# Reading a nanobody interface on Weissella YdaF, one replacement at a time

The target is the YdaF protein from Weissella, and the binder is a nanobody. Every structure and every binding effect described here is computed, not measured at the bench.

Target sequence: MGELKTRLANLTQFESERLVMRHAVETDAADMYELFHDPEVTRWIHVPVPESVAETLEYSIRRYHLADPLGKYVLIEKASGKMIGSIDIRLTEKNASAETGYVLNHDYWGAGYMTEALKAVIRVGFEQLGLHRIESYHAPANAASGRVMQRAGMTYEGRLRDYERLPNGTFVDSNVYSILKTEYDH

Starting binder sequence: QVQLVESGGGSVQAGGSLRLSCAASGYTERILLMAWFRQAPGKGDERVAVIRLFSGTANYADSVKGRFTISQDNAKNTVYLQMNSLKPEDTALYYCASYSFRSPWSLYGNWGQGTQVTVSS

The predicted pose of the binder on its target:
């Protein structure tokens, strides 16, 4: 196991002002179902709306989060203890880099939670993991996601044409943002 | 990585039936959906059927409703397309696709090479 992967494995929990980022547990399934059963959340993601808490438990919790917990976190609101989102850190070890992606419960939009979580990932990524670069992607029409990345201090790099083929067979573009360690330090 | 292998194609007279199979191998634990597509010469791709593996819920293109049935055998990581009342316009390369969680907000797709179906009048 490489040095970066070992550091990420040891990062089982970290915090921001209002959030705890921790690995998922099976009892998160109901809050996760609530999150992904909301059409406002799923408008910009290409995963089908889950049909039940049981499907969420089996696929999102057991087969995704528990089967390979490395770099995968849920967002817990400190005030309520509720799971309100998730955020991932996916390494490219040879480049000392990571991709991050995230989702937030619709009821918690507009209060800065996602920017707060993304800033916390950037902080631990550079200060604890020793990454050189962190990147994230969004659908071009999802301007709000791009604004979160800008507010977290990331730089727009471009629009990737036909970057993803959707389950309906169509191709879509993706915008990419990034931040470098040298930018973070200055 | 998921690998998909289709079989069961061939030639049949109009009104006949064929059953296609798509066997999935490799990293199959995160597959959420499997689908059948077809491509007729000089035409774009059409998704003819899709199935959610957890529930077995299926959806069909209007062009094949009532004639085609998608089904699954999860023990074999295999989906089937039963094609009845075949028409010459059903002639196409049929290929399957699988869609796995890449993350909670995105799927990763894999496609097979396809099996030819030819329906003669």
């Amino acid at each position: 196991m490489g040095e970066l992967k070992t550091r990420l494995a040891n990062l089982t929990q970290f915090e921001s002002e209002r959030l705890v980022m921790r690995h998922a547990v099976e009892t998160d399934a109901a809050d996760m179902y609530e999150l992904f059963h909301d059409p406002e959340v799923t408008r910009w993601i290409h995963v089908p709306v889950p049909e039940s808490v049981a499907e969420t438990l089996e696929y999102s919790i057991r087969r995704y989060h528990l089967a390979d917990p490395l770099g995968k976190y849920v967002l817990i609101e400190k005030a309520s203890g509720k799971m309100i989102g998730s955020i991932d850190i996916r390494l490219t070890e040879k480049n000392a880099s990571a991709e991050t992606g995230y989702v937030l419960n619709h009821d918690y939009w507009g209060a800065g939670y996602m920017t707060e979580a993304l800033k916390a990932v950037i902080r631990v990524g550079f200060e604890q993991l020793g990454l050189h670069r962190i990147e994230s992607y969004h659908a071009p029409a999802n301007a709000a996601s791009g604004r979160v990345m800008q507010r977290a201090g990331m730089t727009y790099e471009g629009r990737l044409r036909d970057y993803e083929r959707l389950p309906n067979g169509t191709f879509v573009d993706s915008n990419v943002y990034s931040i470098l360690k040298t930018e973070y330090d200055h | 990585q998921v690998q998909l292998v289709e079989s069961g194609g061939g030639s049949v007279q109009a009104g006949g039936s064929l059953r296609l199979s798509c066997a999935a191998s490799g990293y199959t634990e995160r597959i959420l959906l499997m689908a059948w597509f077809r491509q007729a010469p000089g035409k774009g791709d059409e998704r003819v059927a899709v199935i959610r593996l957890f529930s077995g819920t299926a959806n069909y293109a209007d062009s094949v409703k009532g004639r085609f049935t998608i089904s699954q055998d999860n023990a074999k990581n295999t989906v089937y397309l039963q094609m009845n009342s075949l028409k010459p316009e059903d002639t196409a390369l049929y290929y399957c696709a699988s869609y796995s969680f890449r993350s909670p907000w995105s799927l990763y797709g894999n496609w097979g090479q396809g099996t030819q179906v030819t329906v003669s009048s």

Both chains are numbered sequentially from their first residue.

The nanobody sits over a loop of the target running from I45 to E51, flanked by a helical stretch (A54 to A67) and by strands carrying D88, R90, E99 and V103. The binder's CDR2 supplies charge and an aromatic ring: R52 forms salt bridges with the target's E51 and E55, while F54 lies against A54, E55, E58 and Y59. CDR1 runs along the target's P48, Y59 and R63. CDR3 reaches the loop and strands through F101, P104, W105 and L107, and Y99 meets the target's P167. From the framework, D45 forms a salt bridge with the target's R165.

Each variant below is compared with the parent sequence, meaning the best design so far. Try to guess each result from the chemistry before reading on.

## W105->V

W105 is in CDR3. Its large aromatic side chain lies against the target's I45, D88, G101, Y102 and V103. The replacement is a much smaller, aliphatic valine.

Predicted affinity after W105->V stands above that of the parent sequence, so this variant becomes the new parent. V105 keeps contact with the target's I45 and V103, and its backbone now hydrogen-bonds with the backbone of H46. Elsewhere, the binder's R30 gains a salt bridge with the target's D68. A likely reason is that a compact hydrophobic residue is enough for I45 and V103.

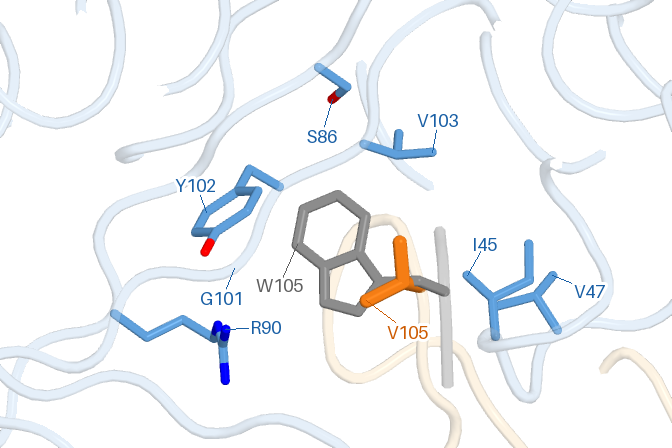
W105->V in close-up, with the old side chain gray, the new one orange, and the target's residues, including I45, Y102 and V103, blue. Throughout, dashed lines are the polar contacts of just the one model drawn; the text goes by what most predictions agree on, which may be fewer bonds.

## S103->V

S103, also in CDR3, is a small polar residue that only grazes the target's V47, Y64, D88 and R90. Valine is bulkier and hydrophobic.

Carrying S103->V, the binder is predicted to bind far worse than the parent sequence, which stays unchanged. V103 does gain contact with the target's F36 and Y64, plus a backbone hydrogen bond to Y64. Meanwhile the binder's L33 loses P48, and F54 loses its backbone hydrogen bond to Y59. The added bulk may disturb a spot that suits a small residue.

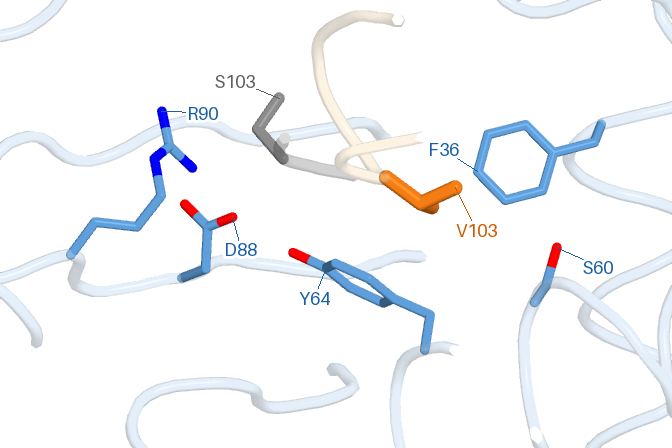
S103->V beside the target's F36, S60, Y64, D88 and R90.

## I31->V + F54->I

Two replacements arrive together. I31 in CDR1 makes only slight contact with the target's Y59. F54 in CDR2 covers the target's A54, E55, E58 and Y59, and its backbone hydrogen-bonds to Y59.

When introduced into this binder, I31->V + F54->I has about no effect on predicted binding to the target, and the parent sequence is kept. V31 still just meets Y59. I54 holds E58, Y59 and the backbone hydrogen bond but gives up A54 and E55. The retained hydrophobic contact may explain the similar result, though the pair is not tested separately.

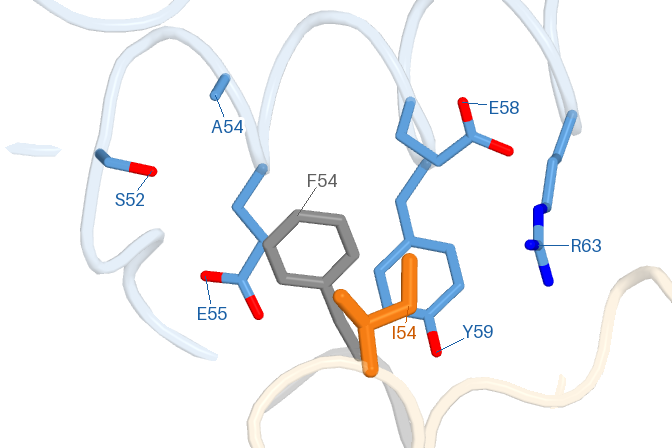
F54->I against the target's A54, E55, E58 and Y59.

## R102->D

R102 in CDR3 forms a salt bridge with the target's E99, although it also sits near R90, which carries the same positive charge. Aspartate reverses the charge.

Note on R102->D: predicted binding goes down, and the parent sequence remains. D102 makes only light contact with the target's Y64. The plainest inference is the lost salt bridge: a negative side chain cannot form one with E99.

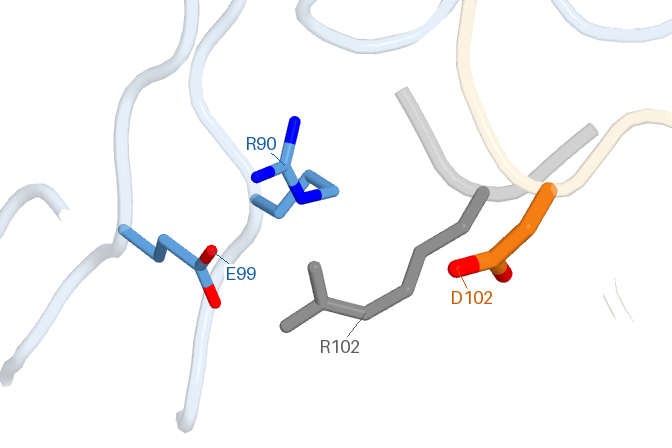
R102->D near the target's R90 and E99.

## L33->I + Y99->N

L33 in CDR1 rests on the target's P48. Y99 in CDR3 rests on P167. One replacement swaps similar aliphatic side chains; the other trades an aromatic ring for a small polar group.

L33->I + Y99->N versus the parent sequence: far weaker, by prediction. The parent sequence carries on. Neither new side chain is placed reliably in the model, so the contacts cannot explain the drop or say which replacement causes it.

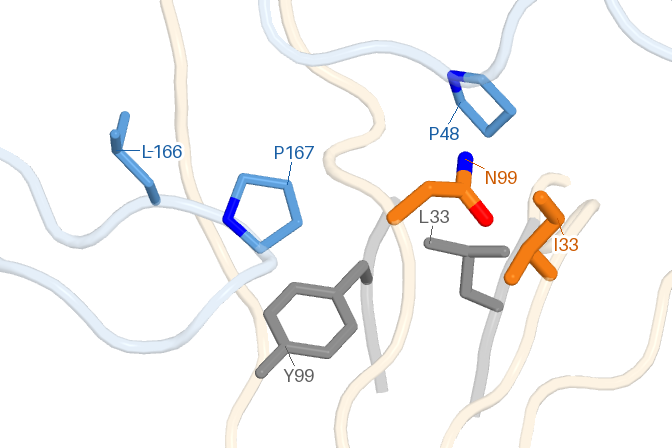
L33->I and Y99->N around the target's P48, L166 and P167.

## L33->F

Here position 33 changes alone. L33 again starts against the target's P48, and phenylalanine offers a larger, aromatic surface.

Predicted affinity after L33->F stands about level with that of the parent sequence, which is retained. F33 keeps P48 and adds P167, while the binder's L107 exchanges P48 for H46. The gain at one residue may be offset by the shift at the other.

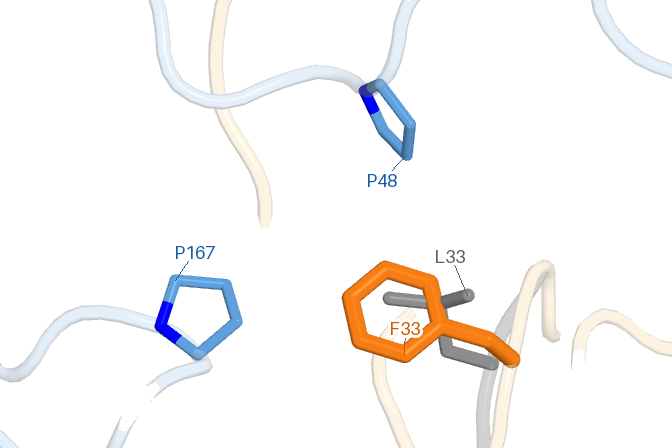
L33->F over the target's P48 and P167.

## S106->E

S106 in CDR3 lightly meets the target's V47 and E164. Glutamate is longer and negatively charged.

Carrying S106->E, the binder is predicted to bind about like the parent sequence, so nothing is carried forward. E106 lies near the target's E99 and E164, both of the same charge, and the binder's R47 loses contact with N168. These changes would suggest a penalty, so the contacts do not explain the near-tie.

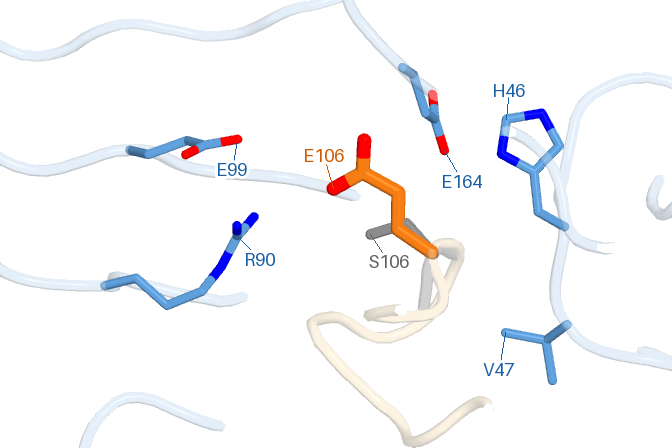
S106->E among the target's H46, V47, R90, E99 and E164.

## F101->A

F101 in CDR3 spreads its ring over the target's V47, Y59, S60 and Y64. Alanine removes nearly all of that side chain.

When introduced into this binder, F101->A has about no effect on predicted binding to the target, and the parent sequence is unchanged. A101 touches only Y64. However, the binder's L32 gains P48, P104 gains I87, and L107 gains H46. These new hydrophobic contacts may compensate for the missing ring.

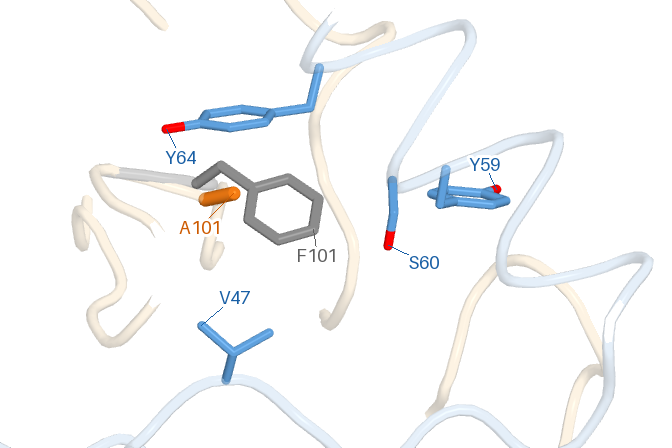
F101->A facing the target's V47, Y59, S60 and Y64.

## L107->F

L107 in CDR3 sits against the target's V47 and P48. Phenylalanine is also hydrophobic, but larger.

Note on L107->F: predicted binding goes down, and the parent sequence stays. F107 holds V47 and P48 and adds P167, while the binder's R30 loses its contact with R63. More contact at the changed residue does not bring a better prediction, and the contacts give no clear reason.

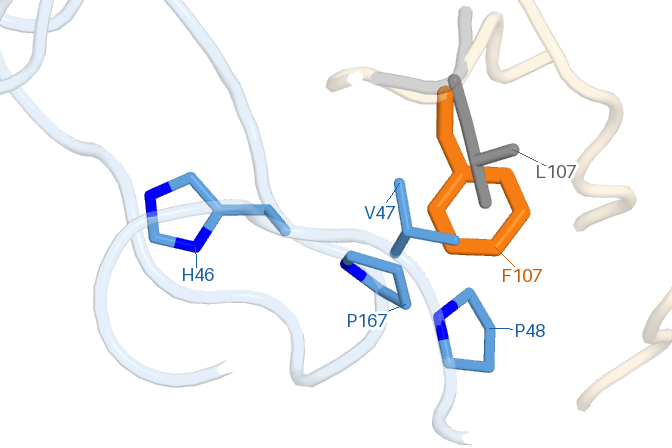
L107->F beside the target's H46, V47, P48 and P167.

## F54->Y

F54 returns, this time alone, with its ring against the target's A54, E55, E58 and Y59. Tyrosine keeps the ring and adds a hydroxyl.

F54->Y versus the parent sequence: about equivalent, by prediction. The parent sequence is kept. Y54 preserves every contact of F54, including the backbone hydrogen bond to Y59. The hydroxyl makes no new contact in the model, which fits the similar result.

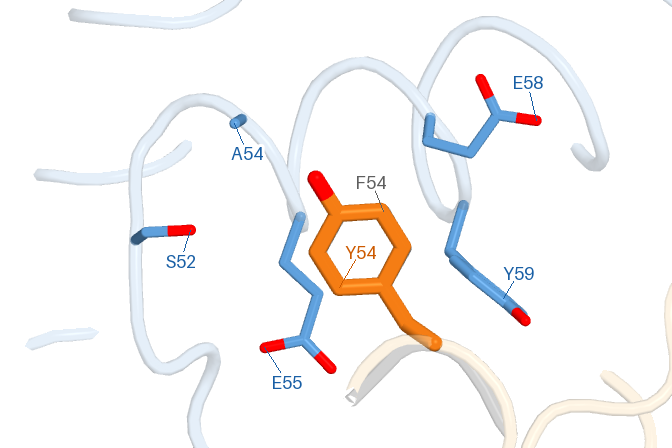
F54->Y along the target's A54, E55, E58 and Y59.

## S103->N

S103 still only grazes the target's V47, Y64, D88 and R90. Asparagine stays polar but is larger.

Predicted affinity after S103->N stands below that of the parent sequence, which remains in place. N103 now lies against R90, yet the binder's F54 again loses its backbone hydrogen bond to Y59. Because polar asparagine and hydrophobic valine both lower the prediction, size is a plausible common problem.

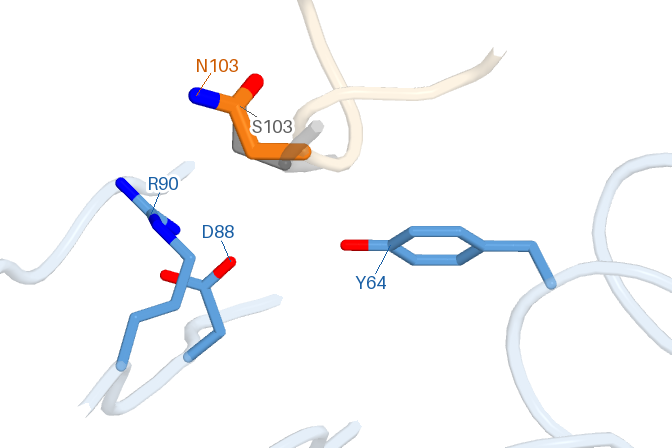
S103->N near the target's Y64, D88 and R90.

## L53->W + L107->F

L53 in CDR2 makes slight contact with the target's Y59. L107 holds V47 and P48. Both replacements introduce larger aromatic side chains.

Carrying L53->W + L107->F, the binder is predicted to bind worse than the parent sequence, which is retained. W53 now lies against Y59, and F107 reaches H46, V47, P48 and P167. Since L107->F alone also lowers the prediction, it may account for the drop; the effect of W53 by itself is unknown.

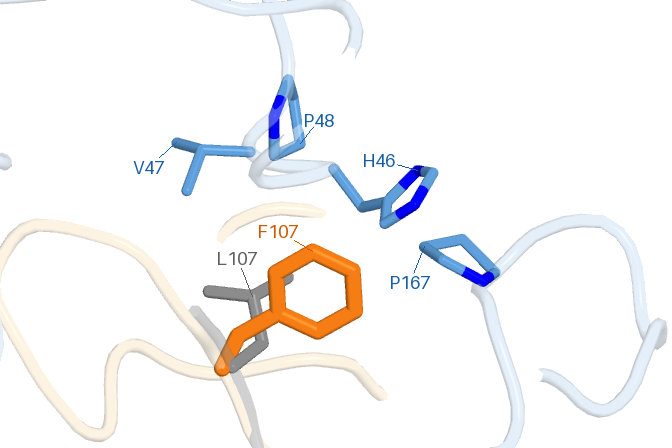
L107->F, one of the two replacements, by the target's H46, V47, P48 and P167.

## L53->T

L53, on its own this time, has little hold on the target's Y59. Threonine is smaller and polar.

When introduced into this binder, L53->T improves predicted binding to the target, and the variant becomes the new parent. The backbone of T53 hydrogen-bonds to Y59, and its side chain hydrogen-bonds to R63. Around it, the backbones of I31 and L32 gain hydrogen bonds to R63 and Y59, while E29 and R30 lose theirs to R63. Threonine's polarity is a likely advantage, since leucine's side chain cannot hydrogen-bond.

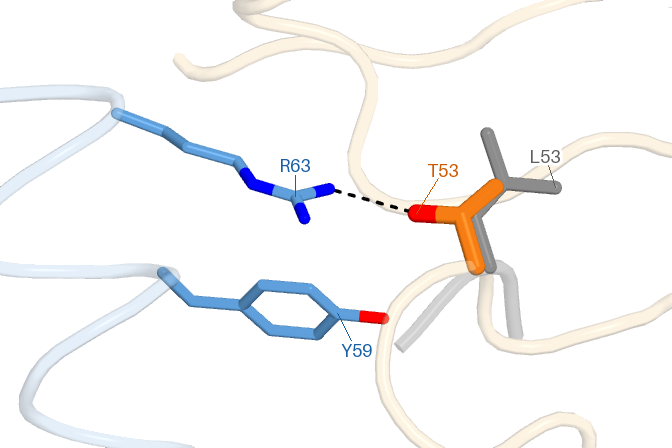
L53->T beside the target's Y59 and R63.

## Y99->F + Y108->S

Y99 rests on the target's P167 and hydrogen-bonds to its backbone. Y108, also in CDR3, has no lasting contact with the target. The first replacement removes a hydroxyl; the second removes a ring.

Note on Y99->F + Y108->S: predicted binding goes up, and both replacements enter the parent sequence. F99 keeps P167 but loses the hydrogen bond, and S108 remains without a lasting contact. The contacts therefore do not explain the gain, and neither replacement can be credited alone.

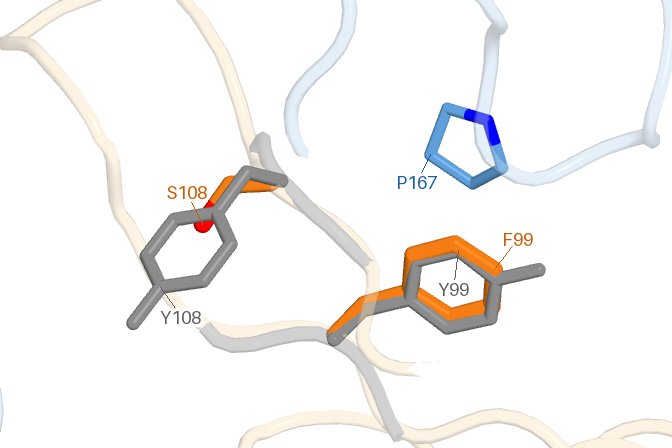
Y99->F and Y108->S, with the target's P167.

## F101->L + S106->V

F101 covers the target's V47, Y59, S60 and Y64, while S106 lightly meets V47 and E164. Leucine replaces a ring with a branched aliphatic chain, and valine replaces a small polar group with a hydrophobic one.

F101->L + S106->V versus the parent sequence: weaker, by prediction. The parent sequence stands. L101 loses only S60, and V106 touches little more than S106 did. The binder's R30 also moves its contacts from A67 to R63. Nothing here separates the two replacements or clearly explains the drop.

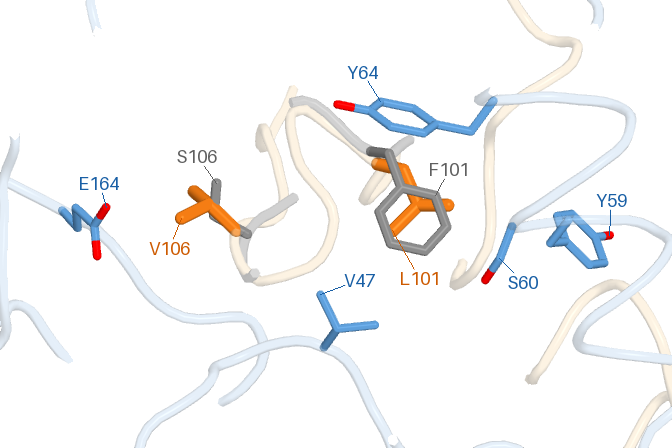
F101->L and S106->V around the target's V47, Y59, S60, Y64 and E164.

## The resulting design

The overall best design is the parent sequence carrying W105->V, L53->T, Y99->F and Y108->S. Its predicted binding is far better than that of the starting binder.

Final binder sequence: QVQLVESGGGSVQAGGSLRLSCAASGYTERILLMAWFRQAPGKGDERVAVIRTFSGTANYADSVKGRFTISQDNAKNTVYLQMNSLKPEDTALYYCASFSFRSPVSLSGNWGQGTQVTVSS

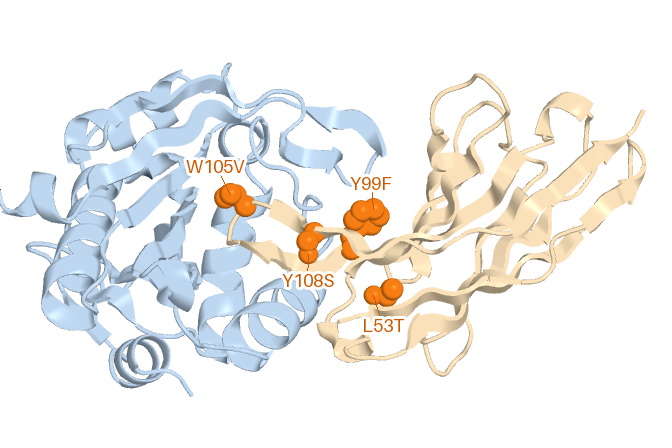
The whole final complex, with the target pale blue, the binder pale orange, and side chains that differ from the start shown as orange spheres.

## What this target wants from a binder

The predictions favor matching charge at the edges. In the final model, R52 pairs with the target's E51 and E55, D45 with R165, and R102 with E99. Only R102 is tested, and reversing its charge lowers the prediction.

Along the target's helical stretch, position 54 favors a hydrophobic side chain: phenylalanine and tyrosine score alike, and isoleucine does too when paired with I31->V. Next to it, position 53 favors threonine, which can hydrogen-bond to R63.

Against the central loop, valine suits position 105 better than tryptophan, and leucine suits 107 better than phenylalanine. Position 33 accepts leucine or phenylalanine. An aromatic residue at 99 keeps contact with P167, though its own contribution is never isolated. Position 101 is less clear: alanine holds level in an earlier parent, while leucine appears only in a weaker pair.

What to avoid is bulk at 103, where both larger residues lower the prediction, and a negative charge at 102. More broadly, added contact is not a reliable guide: L107->F gains a neighbor and still loses predicted affinity.